# Editing a nanobody against a small ubiquitin-related modifier 2-like protein from Anacardiaceae

Target sequence: MNAPIKVIVKNQEGNKLVFQVKRDVKLRKVLNLYCEKQVLQYGTVNFLINGERFDHDLTPNEVKLEEGDEIDALLPANGGGHPS

Starting nanobody, numbered sequentially along the chain: QVQLQESGGGLVMTGGSLRLSCAVSGRTVDRFAMAWFRQAPGKEREFVSGMTWSDGISYSADSVKDRFTISRDKTKNTVYLQMNSLKPEDTAVYYCAANEGKRFTIPESPSEYAYWGQGTQVTVSS

In silico complex, binder last:
Amino acid sequence: MNAPIKVIVKNQEGNKLVFQVKRDVKLRKVLNLYCEKQVLQYGTVNFLINGERFDHDLTPNEVKLEEGDEIDALLPANGGGHPS
Amino acid sequence: QVQLQESGGGLVMTGGSLRLSCAVSGRTVDRFAMAWFRQAPGKEREFVSGMTWSDGISYSADSVKDRFTISRDKTKNTVYLQMNSLKPEDTAVYYCAANEGKRFTIPESPSEYAYWGQGTQVTVSS
């Protein structure tokens, strides 16, 4: 059974959104949902797992995300802070 | 057009569980966001939980995120809301809603949803 896992997206201010995501779903879809909910343009946010960039067309299985793992959402440095 | 029919509501004690069902019929909903809303007496409809039909990505409102889980069964063409650890404040009419939206969206405003079920009453008593 491909049960969903909790994937947490956390911004620099510590605000978290918790998504339920199947391990074979592309992370791009989750990150776009995050941006839509946060009223952010997808391409302006730098997403990191354990401090490293990753290919957004990879799945939780491919980047080895597990239940409750976090993705960091960082605004680009040259744009100043996240307005949230 | 899409038709939605909720079921599974009822009276339950505090701490109990219920599972609501929403039967989906009419056209395919592959590109749809599916959501549950609720409306307590004297209050506006509020978002409870939502998901993308195709990918099954979901999230829930903060007030219920550790207790309620939306899911769906494509074979039965049905959306579910599993409600655990129910509290009196969860008492409301629960509505299933659907919207053929842009990809990667799960709107939280009722005005974004084109299709609605008739609702099912959930009453949580002490």
């Amino acid at each position: 059974m491909n049960a969903p896992i909790k994937v947490i997206v956390k911004n620099q201010e510590g605000n978290k959104l918790v998504f339920q995501v199947k391990r074979d779903v592309k992370l791009r879809k989750v990150l776009n949902l995050y941006c839509e909910k946060q009223v952010l343009q997808y391409g302006t946010v730098n997403f990191l797992i354990n401090g490293e960039r990753f290919d957004h067309d990879l799945t939780p299985n491919e980047v080895k995300l597990e239940e409750g793992d976090e993705i960091d959402a960082l605004l680009p440095a040259n744009g100043g802070g996240h307005p949230s | 057009q899409v038709q939605l029919q909720e079921s599974g509501g009822g009276l339950v004690m505090t701490g109990g569980s219920l599972r609501l069902s929403c039967a989906v019929s009419g056209r395919t909903v592959d590109r749809f966001a599916m959501a549950w809303f609720r409306q307590a007496p004297g209050k506006e409809r509020e978002f409870v939980s939502g998901m993308t039909w195709s990918d099954g990505i979901s999230y829930s409102a903060d007030s219920v995120k550790d207790r309620f889980t939306i899911s769906r069964d494509k074979t039965k063409n049905t959306v579910y809301l599993q409600m655990n650890s129910l509290k009196p404040e969860d008492t409301a009419v629960y509505y299933c809603a659907a919207n053929e939206g842009k990809r990667f969206t799960i709107p939280e405003s009722p005005s974004e949803y084109a299709y609605w079920g008739q609702g099912t009453q959930v009453t949580v008593s002490s």

All structures and binding changes reported here were predicted by computation, not observed in experiments.

## Round 1: Lys102Leu

The bottom line on Lys102Leu, in the binder's CDR3, was poorer predicted binding. Neither the starting design nor this variant could be placed reliably on the target, so no contacts explained the difference. The starting design remained the running best.

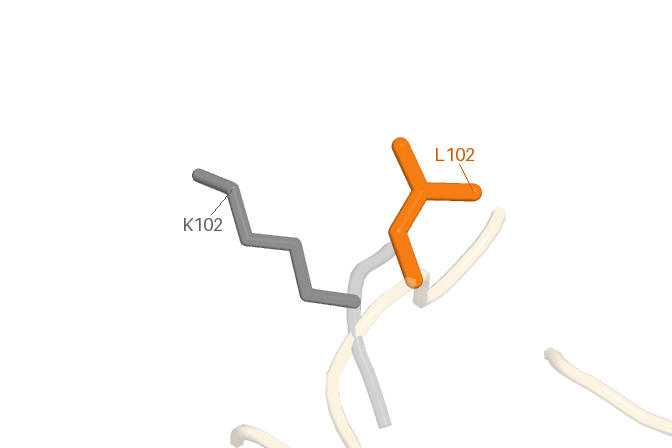
Close-up of Lys102Leu, with the old side chain gray, the new one orange and no target residue (blue in these close-ups) near enough to draw. In every panel, a dashed line is a polar contact in that particular model; the text follows the consensus of the predictions, so the two can differ.

## Round 2: Phe104Asn

As a result of Phe104Asn in CDR3, predicted affinity rose sharply. The previously uncertain complex took on a defined arrangement, with Asn104 grazing the target's helical Lys29, Leu33 and Glu36. Such light contact suggested that removing the bulky ring mattered more than anything the small, polar amide added. This became the running best.

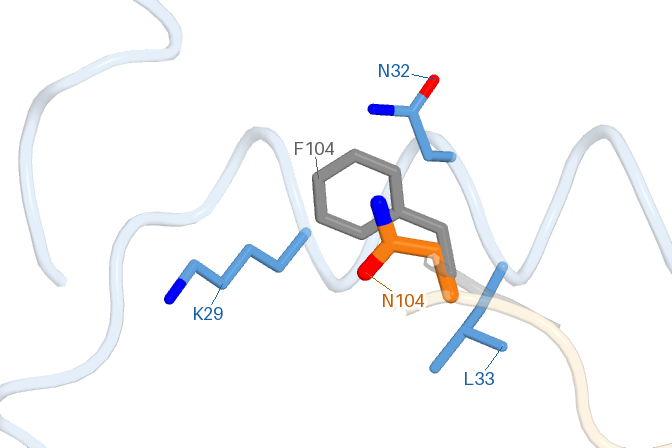
Phe104Asn beside target Lys29, Asn32 and Leu33.

## Round 3: Asn104Trp

Asn104Trp was annotated as affinity-reducing in the model. Whereas asparagine had brushed target Lys29, Leu33 and Glu36, tryptophan only skimmed Leu33. Like the original phenylalanine, a large aromatic seemed poorly suited to this partly charged stretch of helix. Asn104 was kept.

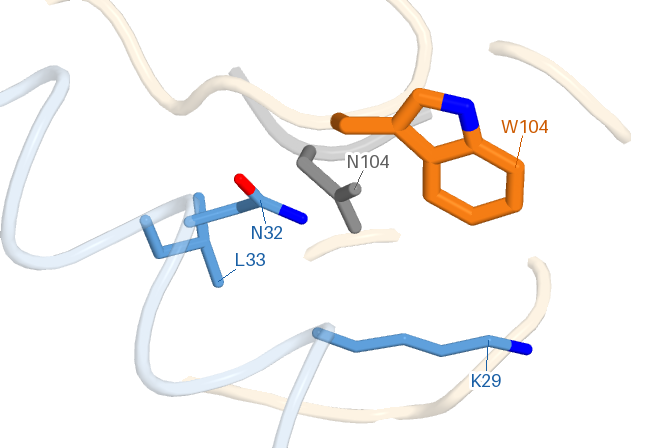
Asn104Trp beside target Lys29, Asn32 and Leu33.

## Round 4: Ile57Leu and Arg103Tyr

When Ile57Leu in CDR2 and Arg103Tyr in CDR3 were made together, predicted binding went down. Ile57 had nestled against target Val25, Lys29, Val30 and Leu33, a largely hydrophobic patch. Leucine, branched differently, traded Val25 for target Phe19.

Position 103 made no lasting contact either way, and the binder's Ile106 gained a backbone hydrogen bond to target Lys37. A poorer fit at 57 was plausible but not isolated. Both edits were dropped.

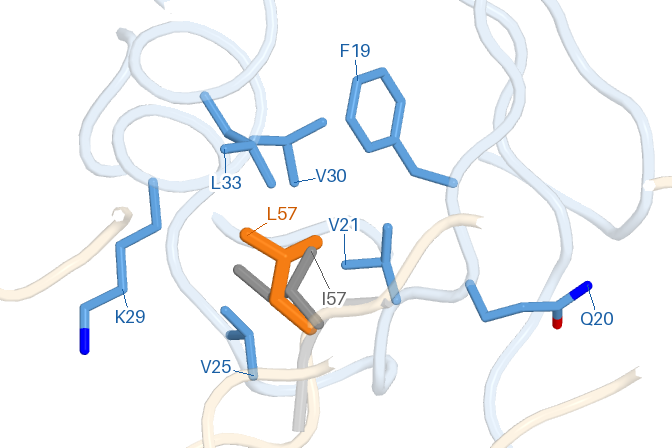
Ile57Leu among target Phe19, Val25, Lys29, Val30 and Leu33.

## Round 5: Ile106Val

For Ile106Val in CDR3, the bottom line was much poorer predicted binding. Ile106 had rested against target Leu33, but with valine the model found no dependable binding arrangement. Valine is just one carbon shorter, so this hydrophobic contact appeared to need isoleucine's reach. Ile106 stayed.

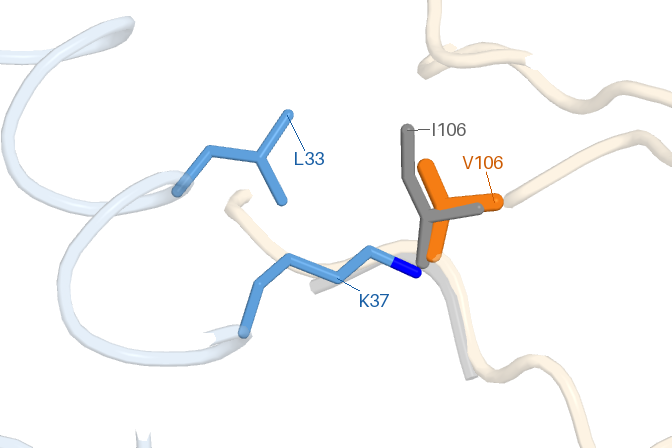
Ile106Val beside target Leu33 and Lys37.

## Round 6: Glu108Asp

With Glu108Asp in CDR3, predicted affinity was lost relative to the running best. Both acids formed a salt bridge with target Lys37. The variant even added a salt bridge from binder Asp66 to target Lys6 and a backbone hydrogen bond from binder Ile106 to Lys37. The contacts therefore did not explain the decline. Glu108 was retained.

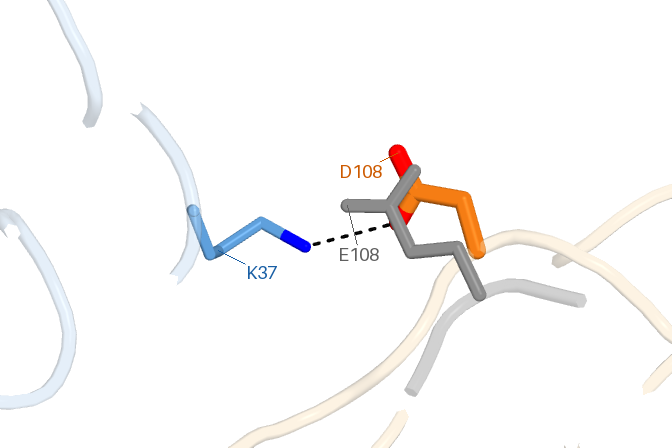
Glu108Asp beside target Lys37.

## Round 7: Asp55Gln

The predicted annotation for Asp55Gln in CDR2 was strongly affinity-reducing. Asp55 had lain against target Lys29 and formed a salt bridge with it. With the longer, neutral glutamine, the nanobody's placement became uncertain, suggesting that the charge pair helped anchor the loop. The edit was discarded.

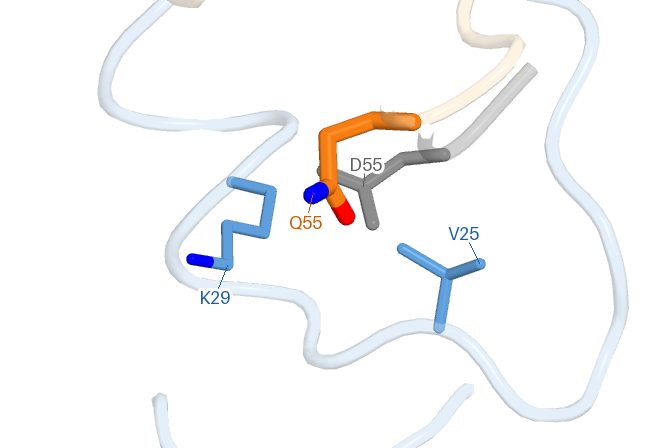
Asp55Gln beside target Val25 and Lys29.

## Round 8: Ser58Thr

When Ser58Thr was made in CDR2, modelled binding went down. Either residue formed a backbone-to-backbone hydrogen bond with Gln20, on a target strand. Binder Ile57 additionally reached target Phe19, and binder Ile106 gained a backbone hydrogen bond to target Lys37. Threonine's branching may have been awkward beside the strand, but the contacts showed no clear cause. Ser58 stayed.

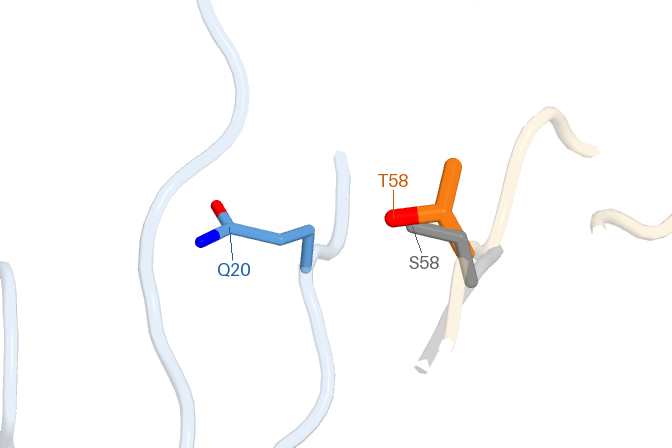
Ser58Thr beside target Gln20.

## Round 9: Ile57Met and Asn104Arg

Ile57Met with Asn104Arg came down to far poorer predicted binding. Ile57's hydrophobic packing and Asn104's light touch on the target helix gave way to an unresolved interface. Flexible methionine might have filled the patch less well, or arginine might have been too long and too positive near target Lys29. The effects could not be separated, and neither edit was kept.

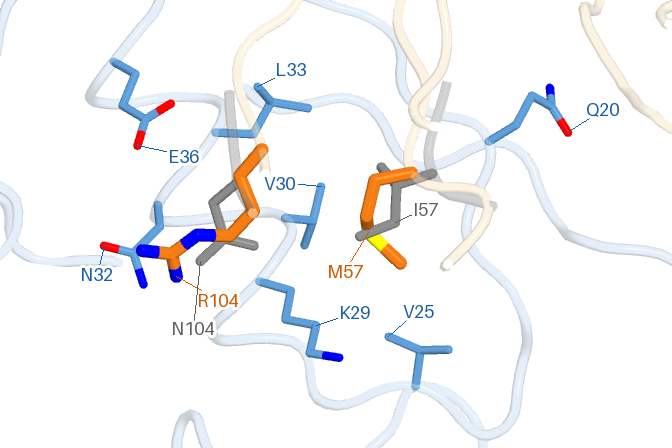
Ile57Met and Asn104Arg near target Val25, Lys29, Val30, Leu33 and Glu36.

## Round 10: Asp55Tyr

As a result of Asp55Tyr, predicted affinity fell steeply. Tyrosine could not reproduce aspartate's salt bridge to target Lys29, and the model no longer settled on a complex. Together with the glutamine result, this pointed to a need for a compact, negatively charged side chain. Asp55 was kept.

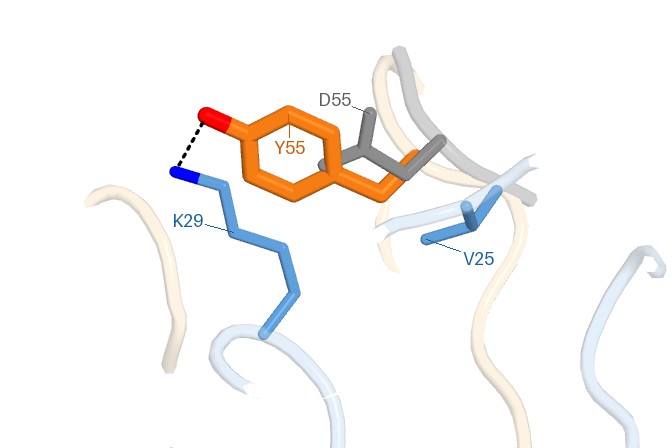
Asp55Tyr beside target Val25 and Lys29.

## Round 11: Ile57Glu

Ile57Glu was annotated as strongly affinity-reducing in the prediction. Isoleucine's packing against target Val25, Lys29, Val30 and Leu33 was replaced by no trustworthy interface. Burying a carboxylate among nonpolar side chains is costly, and the nearby lysine apparently did not compensate. The running best was unchanged.

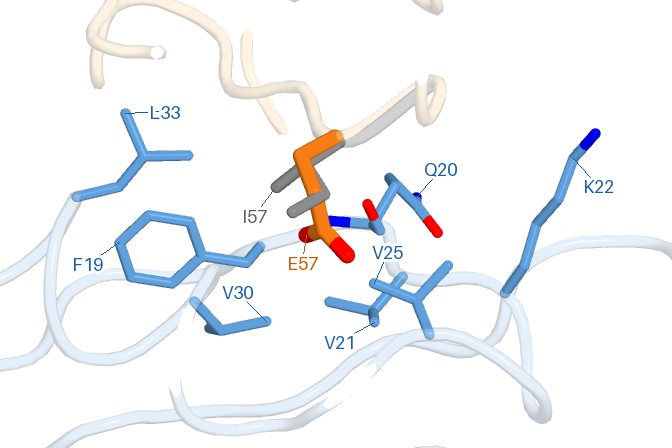
Ile57Glu, with the variant laid onto the earlier design's pose, among target Phe19, Val25, Val30 and Leu33.

## Round 12: Phe32Tyr and Arg103Ser

With Phe32Tyr in CDR1 and Arg103Ser in CDR3, predicted binding went up. Neither position held a persistent contact with the target before or after, so direct interactions did not account for the gain. A change in loop shape, or less positive charge near a lysine-bearing helix, was possible, but neither edit could be credited alone. Both joined Phe104Asn in the running best.

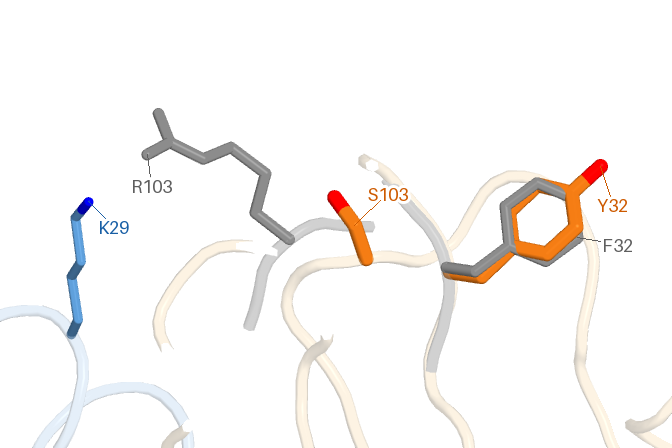
Phe32Tyr and Arg103Ser, shown with target Lys29.

## Round 13: Ser58Leu and Tyr59Asp

The bottom line on Ser58Leu and Tyr59Asp, both in CDR2, was much poorer predicted binding. Ser58 had shared a backbone hydrogen bond with target Gln20, while Tyr59 had leaned on target Leu17, Phe19 and Lys37. The variant could not be positioned reliably. Losing the aromatic surface was a plausible cause, though leucine might also have disturbed the backbone pairing. Both edits were dropped.

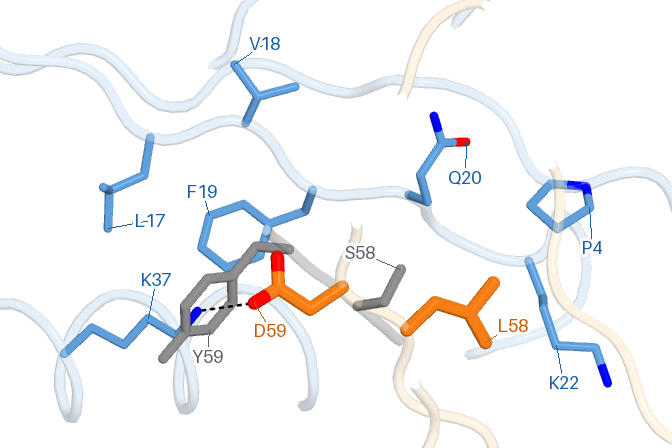
Ser58Leu and Tyr59Asp near target Leu17, Phe19, Gln20 and Lys37.

## Round 14: Asp55Pro and Ile106Leu

Following Asp55Pro and Ile106Leu, a great deal of predicted affinity was lost. The earlier design had paired Asp55 with target Lys29 and Ile106 with target Leu33, whereas this one had no well-defined docking. Proline removed the charge and restricted the backbone, and leucine reshaped a hydrophobic contact. Either could have contributed, and neither was carried forward.

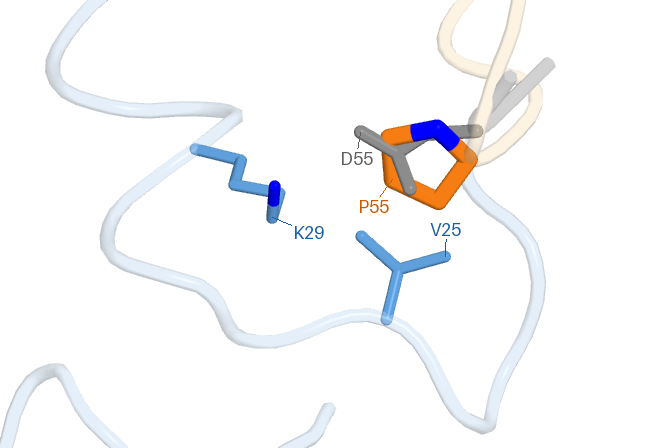
Asp55Pro beside target Val25 and Lys29.

## Round 15: Ile106Leu and Glu108Tyr

The model marked Ile106Leu with Glu108Tyr as strongly affinity-reducing. Position 106 exchanged its packing against target Leu33 for a backbone hydrogen bond to target Glu36. Tyr108 lay against target Lys37 but could not form glutamate's salt bridge. The new contacts seemed poor substitutes for the old, although each edit's share was unknown. The running best stood.

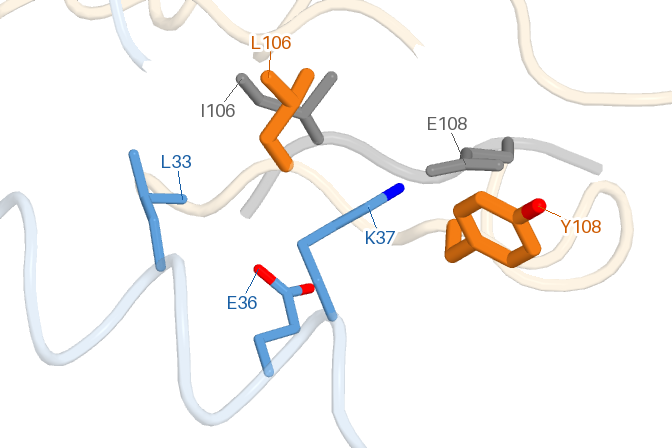
Ile106Leu and Glu108Tyr beside target Leu33, Glu36 and Lys37.

## Round 16: Ile57Phe and Glu108Asp

When Ile57Phe and Glu108Asp were combined, predicted binding went far down. Ile57's hydrophobic contacts and Glu108's salt bridge to target Lys37 gave way to an uncertain complex. Glu108Asp alone had cost less and preserved that bridge, albeit in an earlier running best, which hinted that phenylalanine's rigid ring also fitted badly. Both edits were discarded.

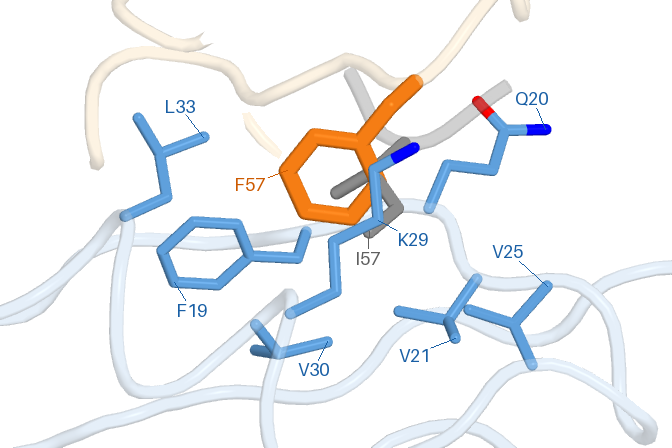
Ile57Phe among target Phe19, Val25, Lys29, Val30 and Leu33.

## Round 17: Trp53Ala

The bottom line on Trp53Ala in CDR2 was greatly improved predicted binding. Neither tryptophan nor alanine kept steady contact with the target. Nearby, however, binder Asp55 gained packing against target Val25, and binder Tyr59 against target Leu33. Removing the large ring may have let the loop sit more closely. This became the running best.

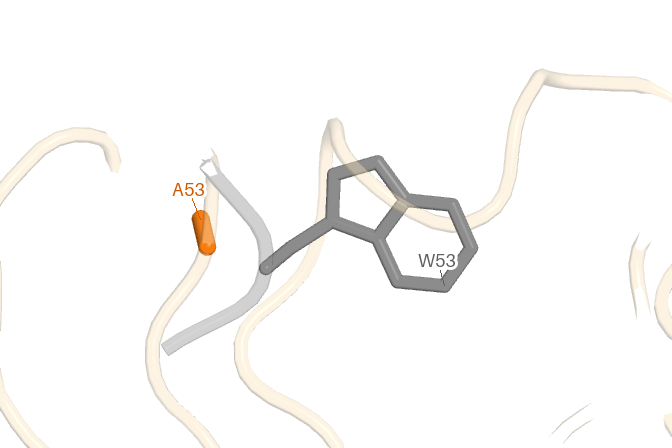
Trp53Ala, with no target residue near enough to draw.

## The final design

The best design overall carried Phe32Tyr, Trp53Ala, Arg103Ser and Phe104Asn. It had a confidently modelled interface and far better predicted binding than the start.

Final sequence: QVQLQESGGGLVMTGGSLRLSCAVSGRTVDRYAMAWFRQAPGKEREFVSGMTASDGISYSADSVKDRFTISRDKTKNTVYLQMNSLKPEDTAVYYCAANEGKSNTIPESPSEYAYWGQGTQVTVSS

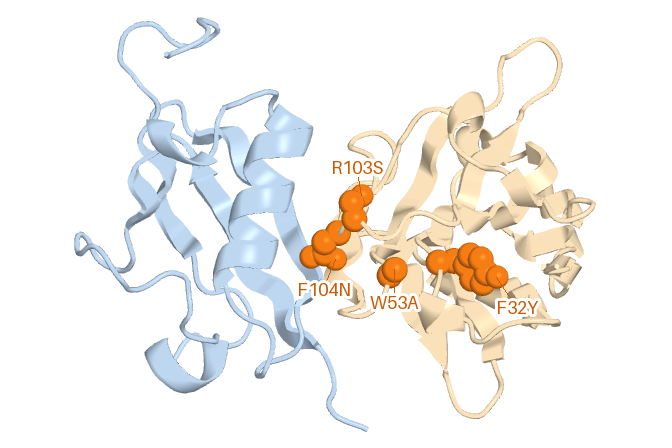
The whole final complex, with the target pale blue, the binder pale orange and the side chains that differ from the start as orange spheres.

## What this target wants from a binder

The predictions favored hydrophobic side chains of the right shape around target Leu33, flanked by acids facing the helix's lysines. Binder Ile57 covered target Val25, Lys29, Val30 and Leu33, Ile106 met Leu33, and aromatic Tyr59 spanned Phe19, Leu33 and Lys37. The favored acids were the binder's short Asp55 for target Lys29 and its longer Glu108 for target Lys37.

A small serine was preferred at binder position 58, whose backbone paired with target Gln20. Binder Thr52, Thr69 and Thr105 added packing against target Leu33, Gln20 and Glu36 respectively, but were never varied.

The largest predicted gains came from replacing bulky aromatics outside this core with alanine at binder position 53 and asparagine at 104. The predictions argued against large residues at those positions, a charge at 57, loss of the acid at 55, and even the conservative edits Ile106Val, Glu108Asp and Ser58Thr.